The target is a STAS domain-containing protein from Baekduia.

Target sequence: MSVTSRVEHVALSGELDPVGSPGVLRAVRRAIRGGADAVVLHLEAVTFIDSSGLRALLGATDAADAAGVQLLILPGTQRVMDVVEAARLTGRLPFVGLP

Starting minibinder: MKALSEEAILEILEIIAKYMGVPNGKKLIGELKKELSPEEKEKAKKLFKLPNKKFIEFVNFVIEAVRKNPKNKDEAFVEALKEWIKRL

All structures and binding outcomes below were computed, and none was measured.

## Round 1: F55H

The binder's F55 rested against target Q70. F55H was predicted to weaken binding sharply. Histidine only grazed Q70, and binder N60 and R67 each lost a hydrogen bond to the target backbone. A smaller, more polar ring probably supported this surface less well.

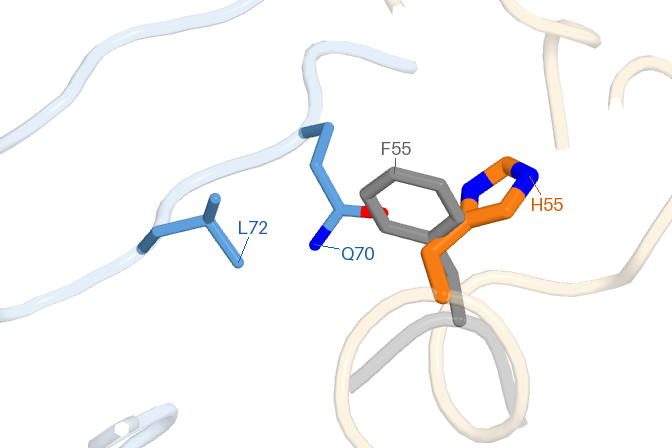
F55H beside target Q70 and L72, with the old side chain gray, the new one orange and target residues blue. These views use one predicted model apiece and draw its polar contacts as dashes; some don't hold up in repeat predictions, and the text doesn't count them.

## Round 2: M1L+E11K

Binder M1 brushed target D65, while E11 lay against target V7 and hydrogen-bonded to its backbone and to target S5. M1L+E11K yielded a binder expected to grip less firmly than the reference, still the starting design. L1 remained peripheral, and K11 touched V7 but made neither hydrogen bond. That loss may explain the result, though the mutations were not separated.

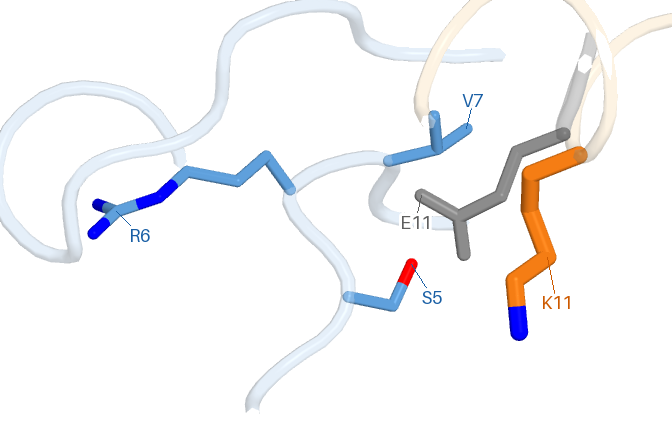
E11K with target S5, R6 and V7.

## Round 3: Y19R+N72G

Binder Y19 leaned on target L74, and N72, in a loop, had no lasting target contact. Y19R+N72G was likely an improvement, and became the reference. R19 still met L74, and G72 stayed off the interface. Arginine offers a long, flexible stem and glycine can ease a turn, but the contacts did not reveal which mattered.

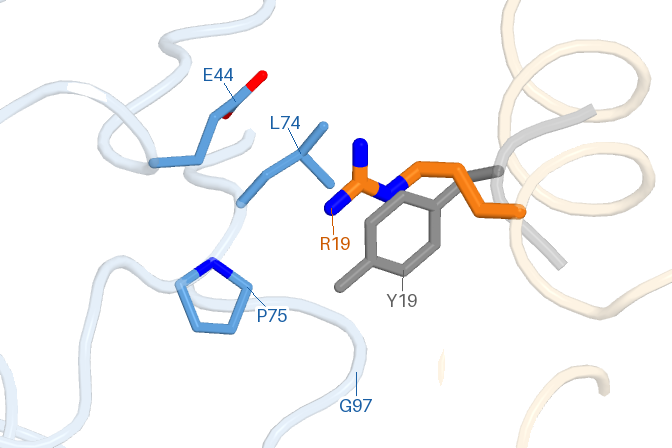
Y19R with target E44, L74, P75 and G97.

## Round 4: R67K

Binder R67 hydrogen-bonded to the backbone of target G97 and L98. R67K greatly weakened predicted binding. Lysine kept the charge but only the bond to L98. Arginine's broad guanidinium group can span neighboring carbonyls, which probably suited this loop better than a single amine.

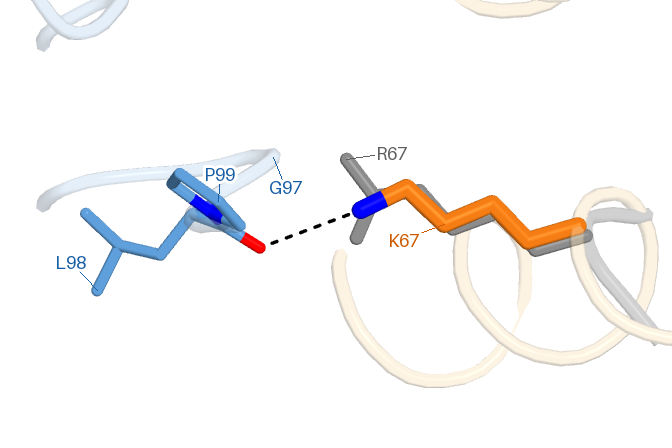
R67K with target G97, L98 and P99.

## Round 5: K2M

Binder K2 made only glancing contact with target G68. K2M gave a binder modelled to hold the target less firmly than the reference. Methionine touched G68 just as lightly, so the contacts left the decline unexplained.

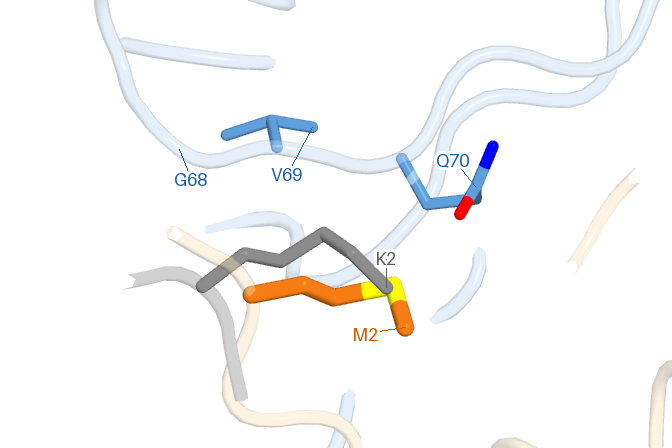
K2M with target G68, V69 and Q70.

## Round 6: E11Y+I56R

Binder E11 touched target V7, and I56 nestled against target L72, P94 and V96. E11Y+I56R was likely a major setback. Y11 added a hydrogen bond to target H9, and R56 kept isoleucine's partners. However, binder N52 exchanged its bonds to target D65 and V69 for one to Q70, and N60 lost its bond to target F95. A charge on the nonpolar patch was a plausible cause, but this pair could not establish it.

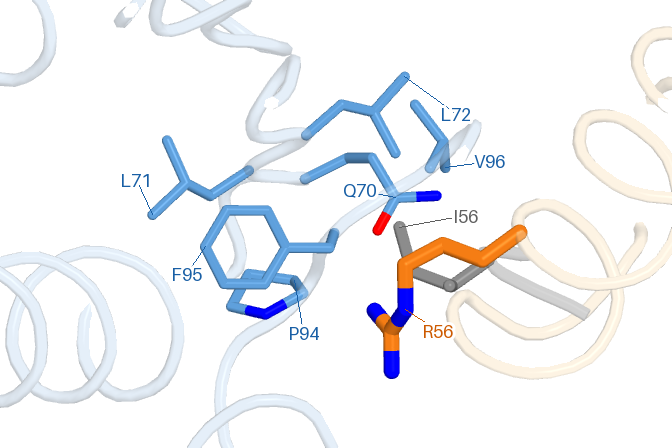
I56R with target Q70, L71, L72, P94, F95 and V96.

## Round 7: I56R

The same binder isoleucine, bordered by target L72, P94 and V96, was now mutated alone. I56R was predicted to weaken binding severely, even without E11Y. The N52 bond to target D65 and the N60 bond to target F95 vanished again. New salt bridges, from binder K2 to target D37 and binder R19 to target E44, did not compensate. The long, charged side chain probably fitted the patch poorly and disturbed its neighbors.

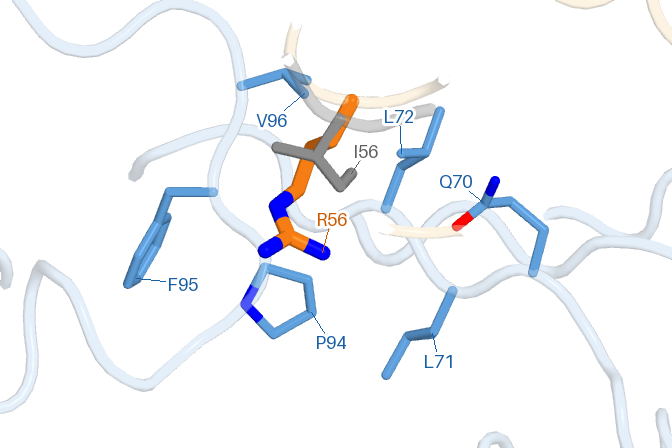
I56R with target Q70, L71, L72, P94, F95 and V96.

## Round 8: I56L

In the reference, binder I56 still bridged target L72, P94 and V96. I56L produced a binder with a much looser computed grip. Leucine retained P94 and V96 but lost L72. Since it is as large and as hydrophobic as isoleucine, the site appeared to need a particular shape, with the branch close to the backbone.

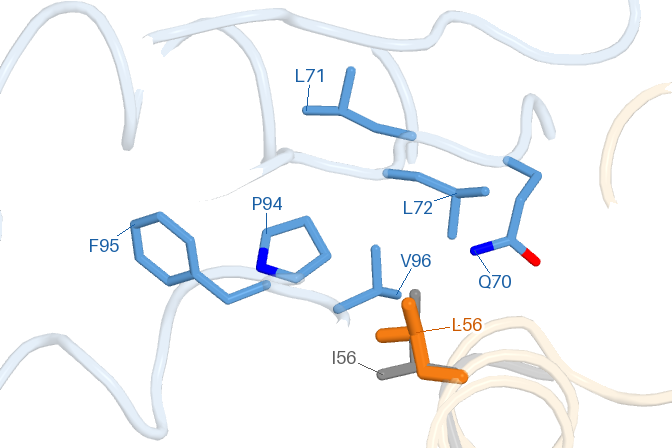
I56L with target Q70, L71, L72, P94, F95 and V96.

## Round 9: I63R

Binder I63 covered target V96 and G97. I63R was likely a large step backward. Arginine reached target L98 instead, and the binder shifted. New polar contacts formed near its N-terminus, but binder I15 left target H9 and N52 lost its bonds to target D65 and Q70. A compact nonpolar residue here seemed to help seat the whole binder.

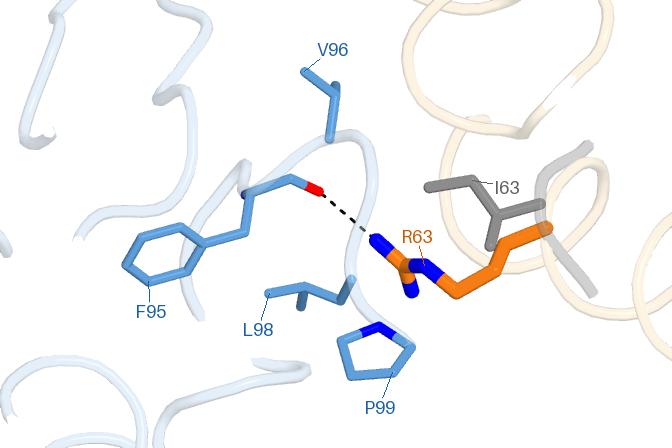
I63R with target F95, V96, L98 and P99, the old binder overlaid on the new pose.

## Round 10: R19V+V59Y

Binder R19 contacted target L74, and V59 contacted target V96. R19V+V59Y lowered predicted affinity substantially. V19 no longer reached the target. Y59 added contact with target L72, while binder N52 lost its bonds to target D65 and Q70. Lost reach at 19, crowding at 59 or both could have been responsible.

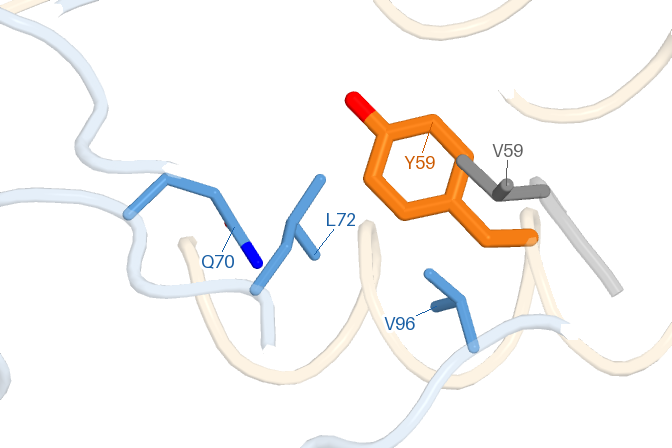
V59Y with target Q70, L72 and V96.

## Round 11: I15L

Binder I15, in the first helix, sat against target H9. I15L yielded a binder expected to grip more firmly than the reference, which it replaced. Leucine touched both H9 and V40, and binder E11 regained its bond to the backbone of target V7. The swap that had cost a contact at 56 added one here, suggesting that leucine's more distant branch fitted these strands better.

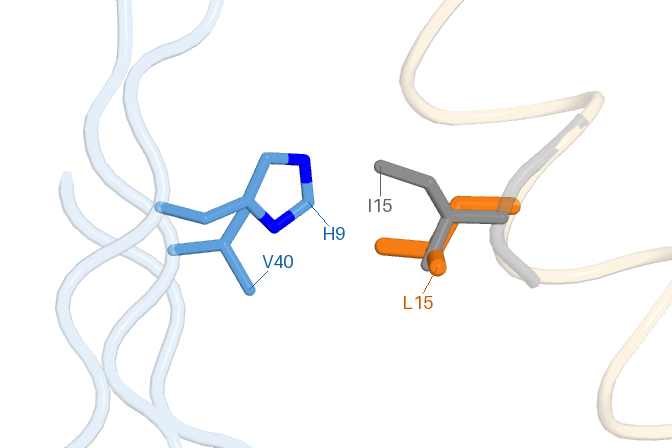
I15L with target H9 and V40.

## Round 12: S5N

The binder's S5 lightly touched the target's S5 and D37. S5N was likely a setback. Asparagine settled against target S5, but binder E11 lost its bond to target V7, and N52 traded bonds to target D65 and V69 for others to Q70 and L71. The larger residue may have nudged the binder out of register.

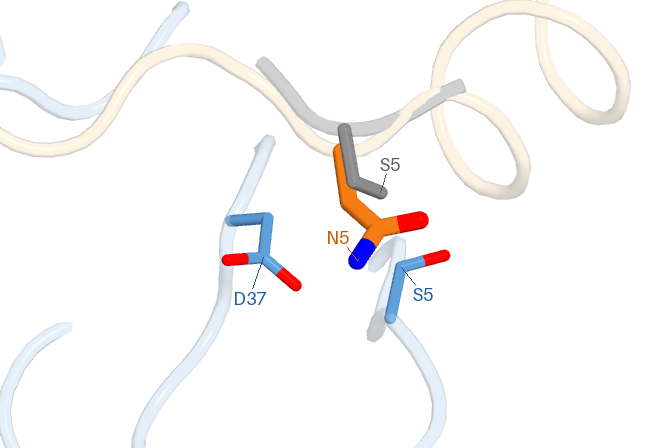
Binder S5N with target S5 and D37.

## Round 13: S5D+R19W

Binder S5 skimmed target S5 and D37, and R19 lay along target L74. S5D+R19W was predicted to weaken binding considerably. D5 hydrogen-bonded to target S5, and W19 spread over target L74, P75 and G97, yet binder E11 and N52 lost their bonds to target V7 and Q70, respectively. Repulsion from target D37 or tryptophan's bulk might have outweighed the added contact, but neither mutation was tested alone.

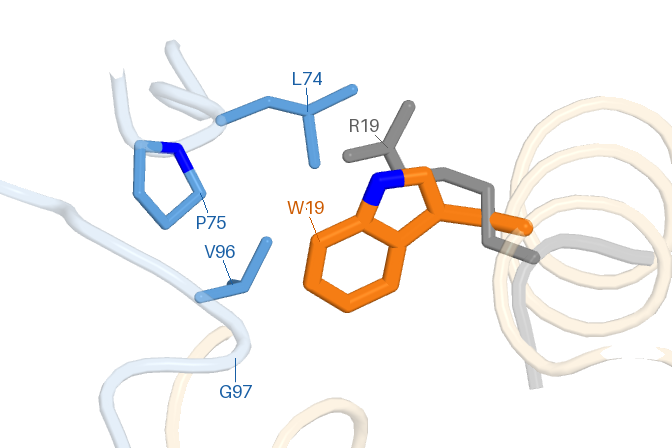
R19W with target L74, P75, V96 and G97.

## Round 14: I12L+N52F

Binder I12 touched target V7 and L72, while N52 hydrogen-bonded to target D65, V69 and Q70. I12L+N52F gave a binder modelled to hold on far less firmly than the reference. L12 lost V7, and F52 lay against Q70 and L72 without any of those bonds. Binder K2 gained contacts, but E11 and L15 lost some. Removing the polar network was a plausible cause, although I12L may have contributed.

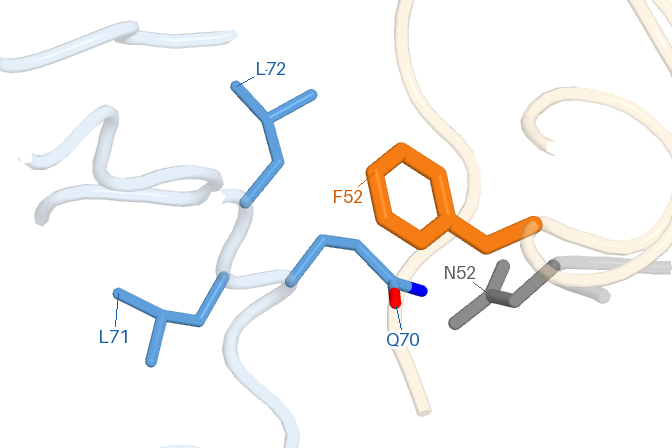
N52F with target Q70, L71 and L72, the old binder overlaid on the new pose.

## Round 15: W84F

Binder W84, in the last helix, had no sustained contact with the target. W84F was likely an improvement, and was carried forward. Phenylalanine also stayed clear of the target, so the contacts offered no explanation. The smaller ring may have suited the binder's own fold.

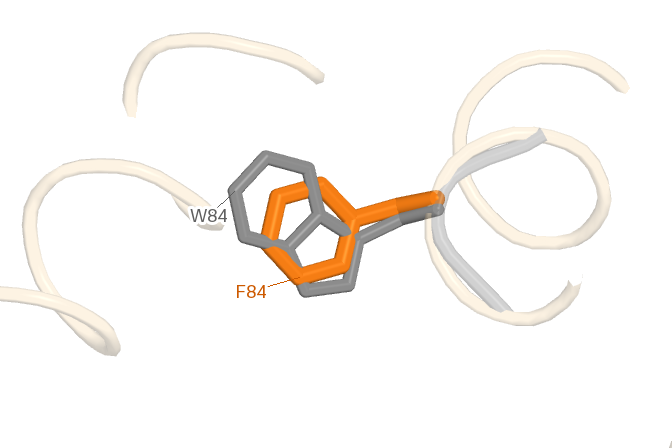
W84F, with no target residue near enough to draw.

## Round 16: R19K

Binder R19 still rested on target L74. R19K had essentially no effect on predicted binding, and the reference was retained. Lysine also reached L74, suggesting that either long, positively charged side chain could serve, in contrast to position 67.

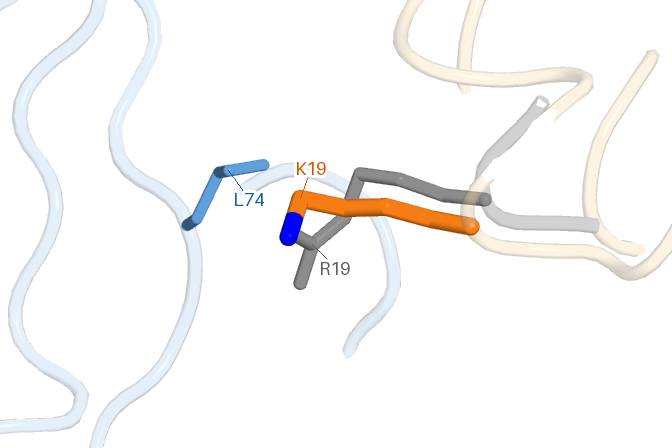
R19K with target L74.

## What this target wants

The best design came from round 15. It carried I15L+Y19R+N72G+W84F and was predicted to bind far better than the starting minibinder.

Final sequence: MKALSEEAILEILELIAKRMGVPNGKKLIGELKKELSPEEKEKAKKLFKLPNKKFIEFVNFVIEAVRKNPKGKDEAFVEALKEFIKRL

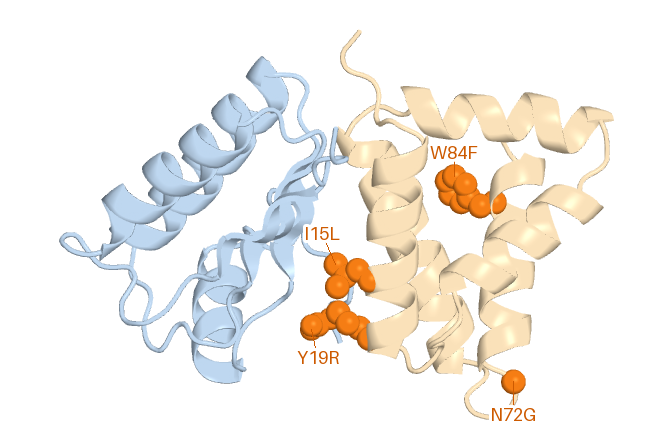
The final complex, with the target pale blue, the binder pale orange and the mutated side chains as orange spheres.

The predictions favor a closely fitted nonpolar center on the binder's fourth helix: F55 against target Q70, I56 across L72, P94 and V96, and compact V59 and I63 over V96. Hydrogen bonds flank it. Binder N52 engages target D65, V69 and Q70, while N60 and R67 hold the backbone of the target's F95 to L98 loop, with arginine preferred over lysine at 67.

On the first helix, they favor E11 and I12 by target V7, leucine at 15 against H9 and V40, and arginine or lysine at 19 along L74. Near the N-terminus, they favor keeping K2 and a small serine at 5. Changes away from the interface can also help, as W84F did in the models.

The predictions argue against arginine at 56 or 63, histidine at 55, and assuming that similar residues such as leucine and isoleucine are interchangeable. They also discourage adding contacts at the expense of the bonds around binder N52, a trade seen repeatedly in designs with weaker computed binding.